Designing a minibinder for a STAS/SEC14 domain-containing protein

The surface covered by the binder is a largely hydrophobic groove, with helices for walls, strands for a floor, and flexible-looking loops and a few arginines along its rim. It belongs to a STAS/SEC14 domain-containing protein from Myxococcota, and the sequence shown may be a single domain of that protein.

Target sequence: MEVEVVSEGPVHCFAALGNVLLSVYWGAPDAAVLHDRIAWVERVRASHGKGGLLVVVCDGASGSLPDAAFRERSRAQAQRFEDTIVFSASVIEGDGVLPGLVRAFLRGLALLAPRRVETAFFERVEPAAAWVEARAVPHGGPDATQLRNALETLRARRLP

Starting binder: MRKKIYELLDKIFEIFFKGLKKLRKKEKKSNGSSSHSDEIVSKIDFALFVAMFLFEQLLLLMKD

Structure prediction before any mutation:
Amino acid sequence: MEVEVVSEGPVHCFAALGNVLLSVYWGAPDAAVLHDRIAWVERVRASHGKGGLLVVVCDGASGSLPDAAFRERSRAQAQRFEDTIVFSASVIEGDGVLPGLVRAFLRGLALLAPRRVETAFFERVEPAAAWVEARAVPHGGPDATQLRNALETLRARRLP
Amino acid sequence: MRKKIYELLDKIFEIFFKGLKKLRKKEKKSNGSSSHSDEIVSKIDFALFVAMFLFEQLLLLMKD
């Protein structure tokens, strides 16, 4: 099972690994790059039926204030995931106050919301990769070692 | 359809988002355009981006 880069830019990299889309962020990309994920979702629907997301927001990331339309664009694009994407793990790295607040806020909202799709938030890749393995492997997807190795490859594309 | 739950979550998110925007505004007023202040503002802006992006994904994953 090989990593396939779907989209990359100065502050993002999207790569497919079986039925899991790996998304690495070092900053806030333009909302238009979110559209680059649609072709992959259609392929997973055809090849595996079900898949999921593993998102990593890297420690030390910074960026611009999101524009007024970003929220609506994100919602419109996310509708294309509905029946194909059944799990989503988000790793928000960082020991600072701001990432801690974001994680706490999102975890709280997830507890209040009725969910069709399993969703979880993590501080580190290791527990997230294990969580994703448990949900991806039943559909023919990657294990945690494959996920961690792929993410290390993607990080190296940006590391100093 | 879980309209009331979605409206509540959306309102809570808006309060959180406005809170971070207030913090950003205070940082700009108090410290002006220093290198350290610009770094802090950039980190607040990215926290706003992450919160907004992941919140929208969470809302989608709630809908049938």
């Amino acid at each position: 099972m090989e990593v396939e880069v779907v989209s990359e830019g100065p502050v993002h990299c999207f790569a497919a690994l079986g039925n899991v889309l790996l998304s690495v962020y070092w900053g806030a990309p333009d909302a238009a790059v979110l559209h680059d994920r649609i072709a992959w979702v259609e392929r997973v629907r055809a090849s595996h039926g079900k898949g999921g997301l593993l998102v990593v927001v890297c420690d030390g990331a910074s960026g611009s204030l999101p524009d007024a339309a970003f929220r609506e664009r994100s919602r419109a694009q996310a509708q294309r995931f509905e029946d194909t994407i059944v799990f989503s793990a988000s790793v928000i790295e960082g020991d600072g106050v701001l990432p801690g607040l974001v994680r706490a806020f999102l975890r709280g909202l997830a507890l209040l919301a009725p969910r069709r799709v399993e969703t979880a938030f993590f501080e580190r890749v290791e527990p997230a990769a294990a969580w994703v393995e448990a949900r991806a492997v039943p559909h023919g997807g990657p294990d945690a070692t494959q996920l961690r190795n792929a993410l290390e490859t993607l990080r190296a594309r940006r590391l100093p | 359809m879980r309209k009331k739950i979605y409206e509540l979550l959306d309102k809570i998110f808006e309060i959180f988002f406005k809170g971070l925007k207030k913090l950003r505004k205070k940082e700009k007023k108090s410290n002006g355009s220093s290198s350290h202040s610009d770094e802090i503002v950039s980190k607040i802006d990215f926290a706003l981006f992450v919160a907004m992006f992941l919140f929208e994904q969470l809302l989608l994953l709630m809908k049938d």

The binder has 64 residues and two helices. Its second helix lies in the groove, among target residues such as V57, F70, I92 and L106, while its first helix covers target F105 and L109 alongside. All structures and changes in binding described here are computed from predicted interfaces, and none is measured. Each variant is built on the current lead, the best design so far, and is compared with it.

1. A51→D, in the binder's second helix, underperforms the starting design in silico by a wide margin. The alanine makes only light contact with target V102 and L106. With aspartate, the model cannot place the binder with confidence, so there are no new contacts to interpret. A likely cause is the cost of taking a charged group out of water and setting it against hydrocarbon. Alanine stays.

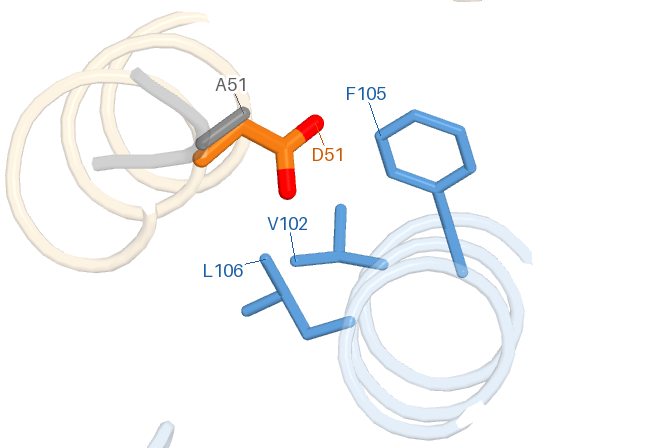
Binder A51→D is shown with target V102, F105 and L106, with the old side chain in gray, the new one in orange and target residues in blue. Each close-up shows one of several predicted models, with close polar atoms joined by dashes; the text counts only contacts that most of the models share.

2. With L60→M, near the end of the second helix, predicted affinity is much higher. Leucine rests against target A78 and F81, and methionine keeps both while also reaching S74. Its longer, unbranched side chain probably follows this helical wall more closely. Binder L61 also gains contact with target L53, although binder L9 leaves target A113 and the salt bridge from binder E14 to target R71 is lost. This variant becomes the current lead.

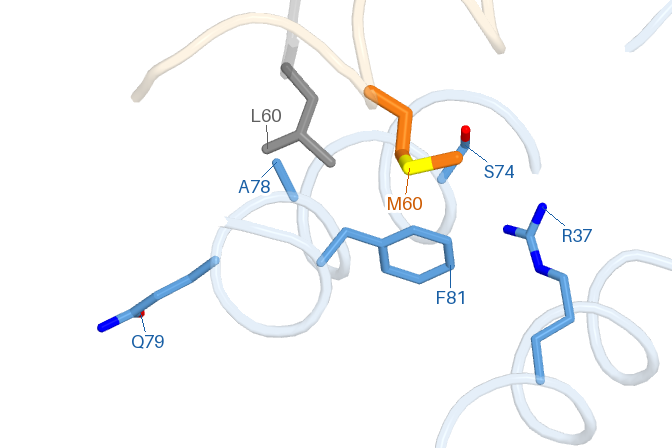
Binder L60→M is shown with target R37, S74, A78, Q79 and F81.

3. L54→I and K63→E, made together, give a much lower predicted affinity. In the second helix, binder L54 reaches target V57, S90, I92 and L106, whereas isoleucine keeps only L106. In the binder's tail, K63 lies against the like-charged target R116, and glutamate finds no stable partner despite its complementary charge. Isoleucine branches closer to the backbone than leucine and may fit the groove floor poorly, but this variant cannot apportion the loss between the substitutions. Neither is kept.

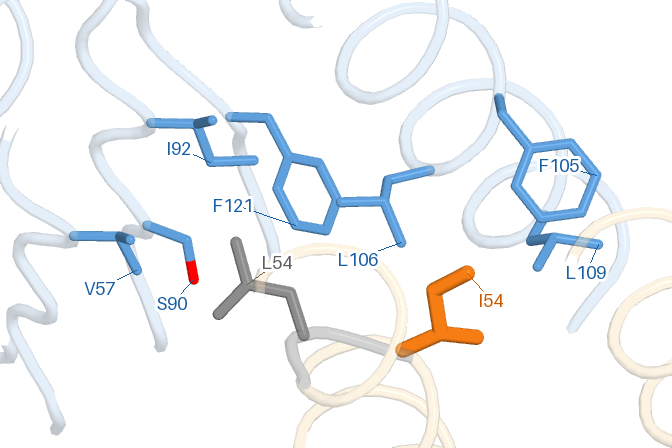
The L54→I substitution in the binder is shown with target V57, S90, I92, F105, L106, L109 and F121.

4. F16→W, in the first helix, strongly underperforms in silico. Phenylalanine lies across target L101, V102 and F105, but tryptophan loses L101. Binder A51 also parts from V102, and a new contact between binder M60 and target R37 does not compensate. The larger ring may wedge the surfaces apart, showing how a bigger side chain can end up covering less of the target. The lead keeps phenylalanine.

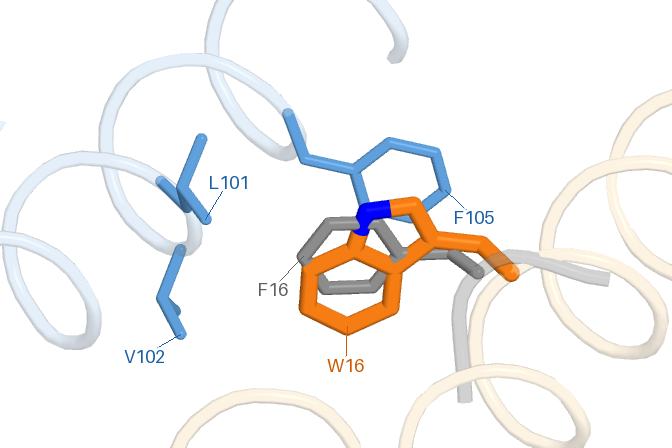
Binder F16→W is shown with target L101, V102 and F105.

5. Predicted affinity is far lower for L59→F, late in the second helix. Both side chains merely graze target R75, so the local contacts do not explain the drop. The neighbors offer a clue: binder M60 loses target F81 and binder L61 loses target L53, while binder L9 regains target A113. The ring may shift the end of the helix away from its partners. The substitution is discarded.

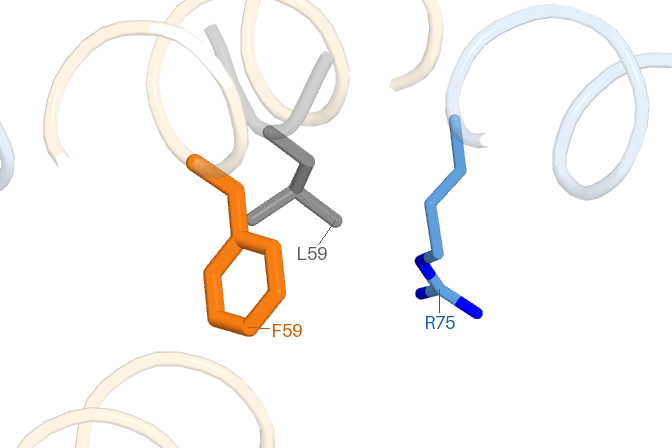
Binder L59→F is shown with target R75.

6. L61→K, at the end of the second helix, also underperforms heavily in silico. Leucine touches L53 and V117 on the target's strands, and lysine retains only V117. Farther away, binder F16 and A51 both lose target V102, and binder D10 loses its salt bridge to target R75. Lysine's carbon chain can stand in for part of a leucine, but its charged tip is probably ill suited to this nonpolar pocket. Leucine remains.

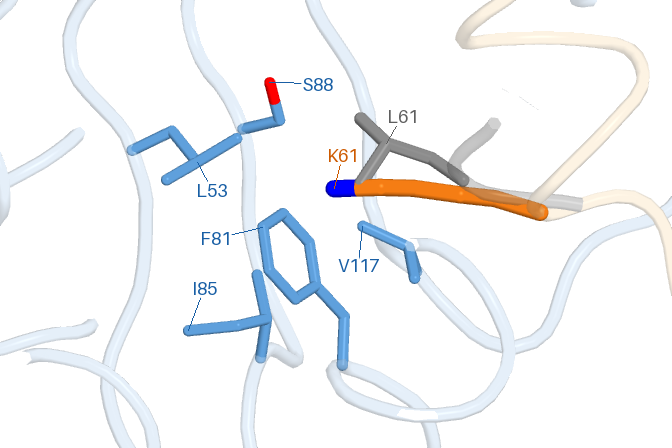
Binder L61→K is shown with target L53, F81, I85, S88 and V117.

7. F46→Y, early in the second helix, outperforms the current lead in silico. Phenylalanine sits among the target's stretch from V57 to A61, together with I92, E93 and P99. Tyrosine preserves all of these contacts and adds hydrogen bonds to the backbone of target V57 and E93. The gain plausibly comes from placing a hydroxyl where polar partners are available, without giving up the ring's fit. The current lead now carries Y46 and M60.

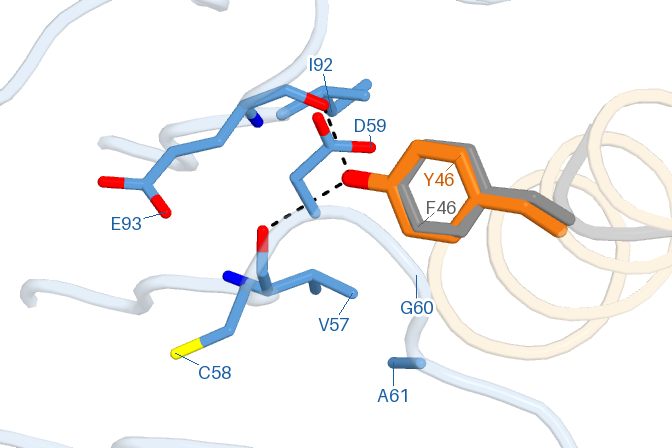
Binder F46→Y is shown with target V57, C58, D59, G60, A61, I92 and E93.

8. For L54→A, predicted affinity is lower. Alanine still touches target L106 but falls short of V57, S90 and I92, and binder Q57 loses its hydrogen bond to target S90. Some neighbors adjust, with binder F53 meeting target V57, but a gap probably remains on the groove floor. Isoleucine gives up the same direct contacts in variant 3, which suggests that leucine's reach matters here, though lost reach alone does not explain that variant's larger drop. L54 is retained.

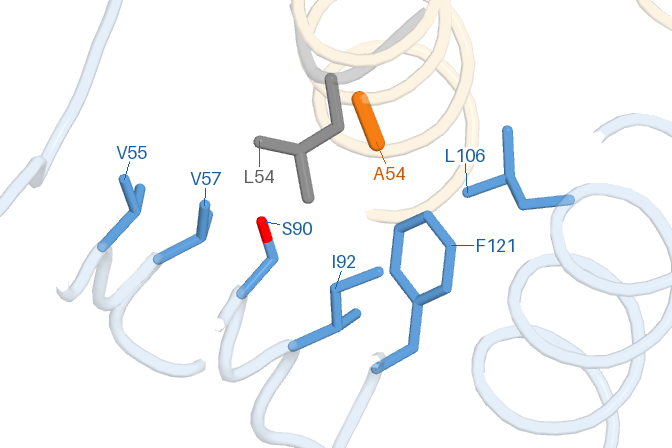
Binder L54→A is shown with target V55, V57, S90, I92, L106 and F121.

9. K63→G, in the tail, leaves predicted affinity essentially unchanged. Lysine's contact with target R116 disappears, along with the closeness of their positive charges, and glycine makes no lasting contact of its own. These effects may cancel, or both may be weak at an exposed chain end. The result suggests that losing the lysine is not itself the problem in variant 3. The lead is unchanged.

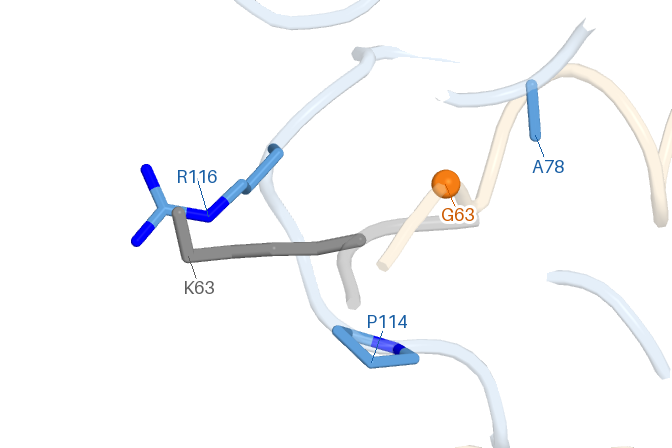
Binder K63→G is shown with target A78, P114 and R116.

10. L9→N, in the first helix, falls far below the current lead in silico. Leucine contacts target L112, while asparagine contacts L109 instead. In the groove, binder L54 and Q57 both lose their hold on target S90. A polar amide is probably a poor match for this leucine-rich patch, and asparagine is also less favorable in a helix than leucine. It is not carried forward.

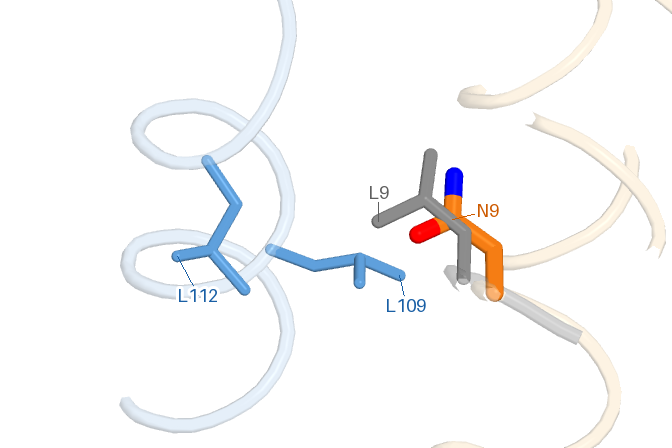
Binder L9→N is shown with target L109 and L112.

11. With F53→E, in the middle of the second helix, predicted affinity is much lower. Phenylalanine nestles among target Y25, P29, P66 and F70. Glutamate stays against Y25 and F70, hydrogen bonds to Y25 and forms a salt bridge with target R37, but loses both prolines. Binder Y46 also loses target C58 and D59. The new polar bonds apparently cannot repay the cost of burying a charge and removing a ring from an aromatic pocket. F53 stays.

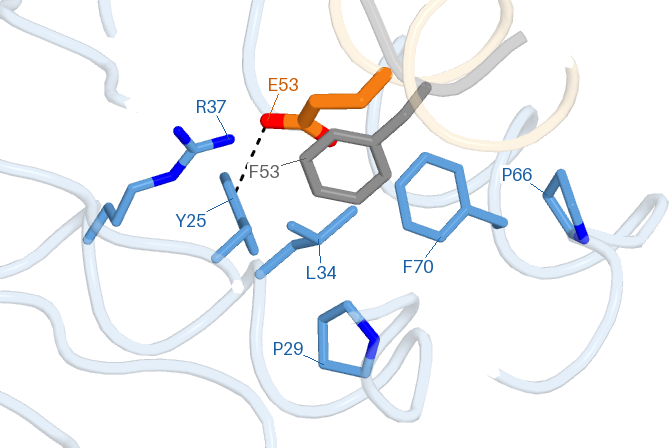
Binder F53→E is shown with target Y25, P29, L34, R37, P66 and F70.

12. I44→S, early in the second helix, underperforms in silico. Isoleucine leans against target L98, which the small, polar serine only brushes. Binder L23 and A47 take up contact with L98, but binder I12 loses target L109, binder L54 loses target S90, and binder D64 comes near the like-charged target E82. A sizeable hydrophobic side chain seems to cover this edge of the site better. The lead keeps isoleucine.

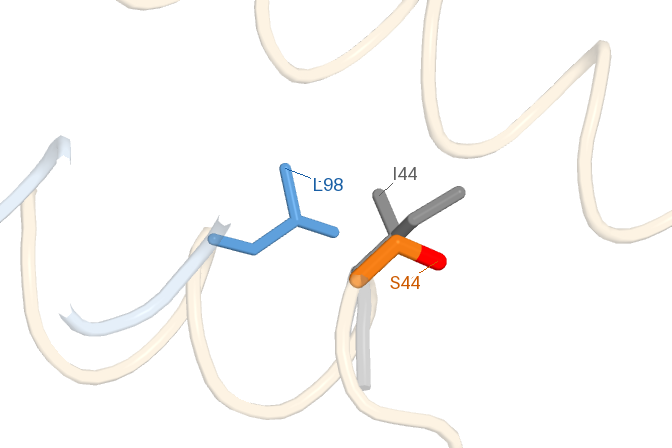
Binder I44→S is shown with target L98.

13. Predicted affinity is far lower with L48→W, also in the second helix. Leucine makes only glancing contact with target L65, and the tryptophan variant yields no reliable bound arrangement. The large ring may crowd this target loop or disturb the binder's own fold, but neither idea can be checked without a dependable structure. Light contact evidently does not guarantee spare room. The variant is dropped.

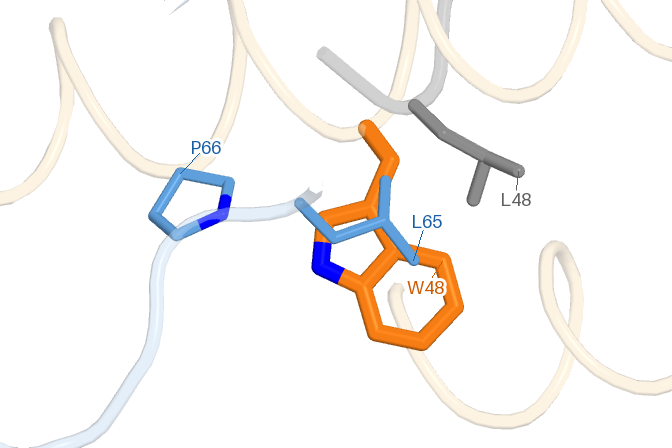
Binder L48→W is shown with target L65 and P66.

14. L23→D, in the first helix, lowers predicted affinity. Leucine just reaches target L98, while aspartate has no persistent contact with the target. So small a change in contacts explains little. Aspartate may weaken the helix or the hydrophobic shelter around target L98, but this is conjecture. Leucine is kept.

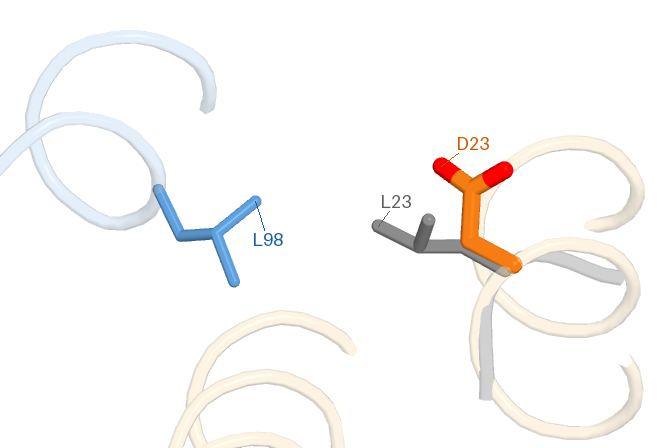
Binder L23→D is shown with target L98.

15. K43→L, early in the second helix, underperforms by a large margin in silico. Lysine and leucine both skim target L98, so the extra hydrophobicity brings no closer contact. Meanwhile, binder Y46 loses target V57 and C58, and binder A51 loses target V102. The helix may settle less well in the groove, though the contacts do not reveal why. K43 remains in the lead.

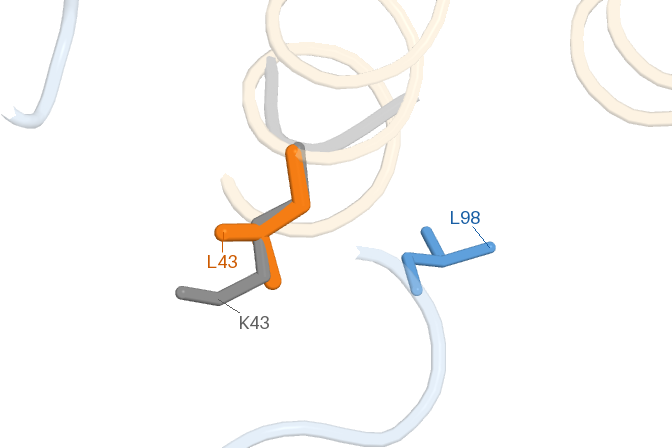
Binder K43→L is shown with target L98.

16. M52→S and E56→I, a turn apart in the second helix, together perform about as well as the current lead in silico. Serine keeps methionine's contact with target P66. Isoleucine gives up glutamate's salt bridges to target R71 and R75, but stays against R71 and adds P66 and F70. Binder L61 and K63 gain backbone hydrogen bonds to target V117 and R115, respectively, while binder D10 loses its salt bridge to R75. New contacts may offset the lost charge pairs, although each substitution's separate effect is unknown. Neither is adopted.

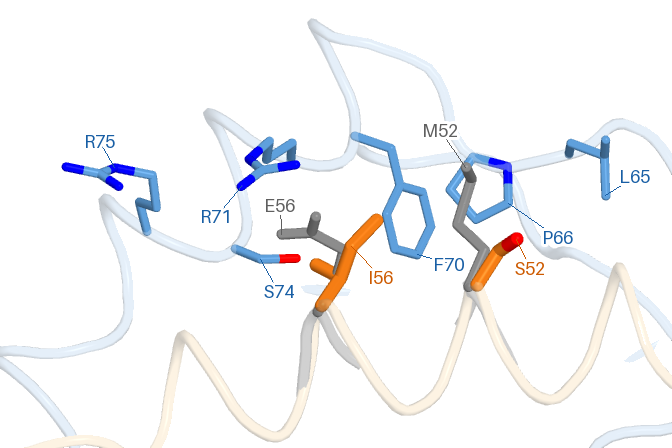
Binder M52→S and E56→I are shown with target L65, P66, F70, R71, S74 and R75.

17. K63→N makes no appreciable difference to predicted affinity. The tail residue leaves target R116 and touches target E82 instead. Since lysine, glycine and asparagine perform alike despite their different contacts, this position probably contributes little to the interface. The current lead keeps its lysine.

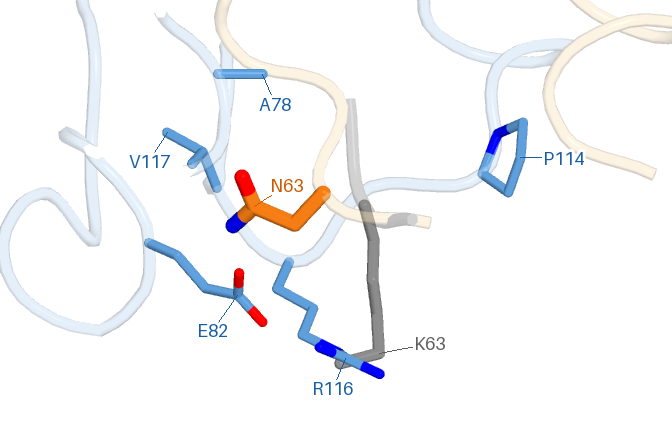
Binder K63→N is shown with target A78, E82, P114, R116 and V117.

18. L9→M and I12→L, both in the first helix, together raise predicted affinity. Methionine moves the contact from target L112 to L109, and leucine keeps isoleucine's contacts with target F105 and L109. Binder M52 gains target R71, while the hydrogen bond from binder Q57 to target S90 and some contacts at the binder's C-terminal end are lost. Asparagine also contacts L109 in variant 10, so that switch alone is unlikely to explain the gain. A better hydrophobic fit is plausible, but neither substitution can be credited separately. Both are carried forward.

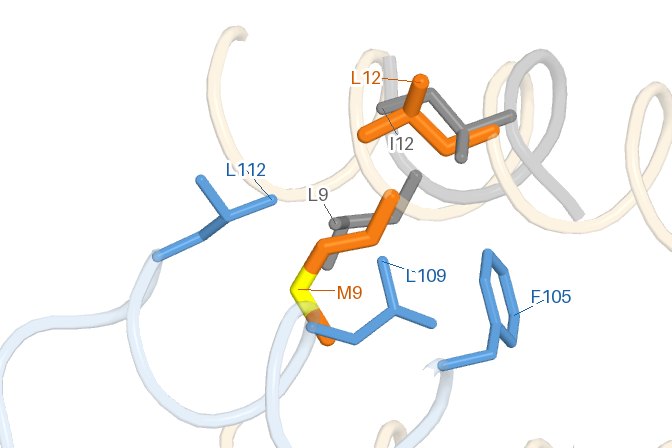
Binder L9→M and I12→L are shown with target F105, L109 and L112.

The best design overall combines L9→M, I12→L, F46→Y and L60→M. Its predicted affinity is much higher than that of the starting design, and its interface is modelled with confidence.

Final binder: MRKKIYELMDKLFEIFFKGLKKLRKKEKKSNGSSSHSDEIVSKIDYALFVAMFLFEQLLMLMKD

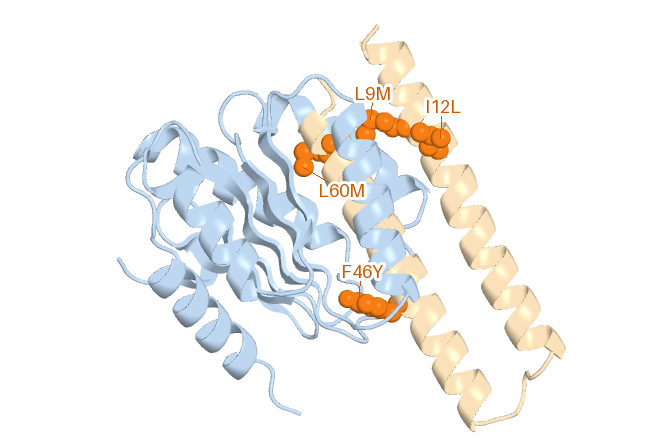
The whole final complex is shown with the target in pale blue, the binder in pale orange and the side chains that differ from the start as orange spheres.

For this target, the predictions favor a closely fitted hydrophobic helix in the groove. On the binder, they favor tyrosine at 46 to bond with the target's backbone, alanine at 51 beside target V102, phenylalanine at 53 in the pocket of target Y25 and F70, and leucine at 54 to reach the floor. Methionine at 60 suits the wall from target S74 to F81, leucine at 61 suits target L53 and V117, and isoleucine at 44 covers target L98. In the first helix, F16 and the pairing of M9 with L12 provide the preferred cover for the target helix bearing F105 and L109. Binder position 63 tolerates glycine or asparagine, and the salt bridges of E56 can be traded away at least in combination with M52→S.

The predictions disfavor charged replacements at binder positions 23, 51, 53 and 61, small polar ones at 9 and 44, and bulkier rings at 16, 48 and 59. They also disfavor leucine in place of K43, so added hydrophobicity is not enough by itself. What they favor most consistently is a modest change that keeps a side chain's hydrophobic character while refining its shape or adding a well-placed hydrogen bond.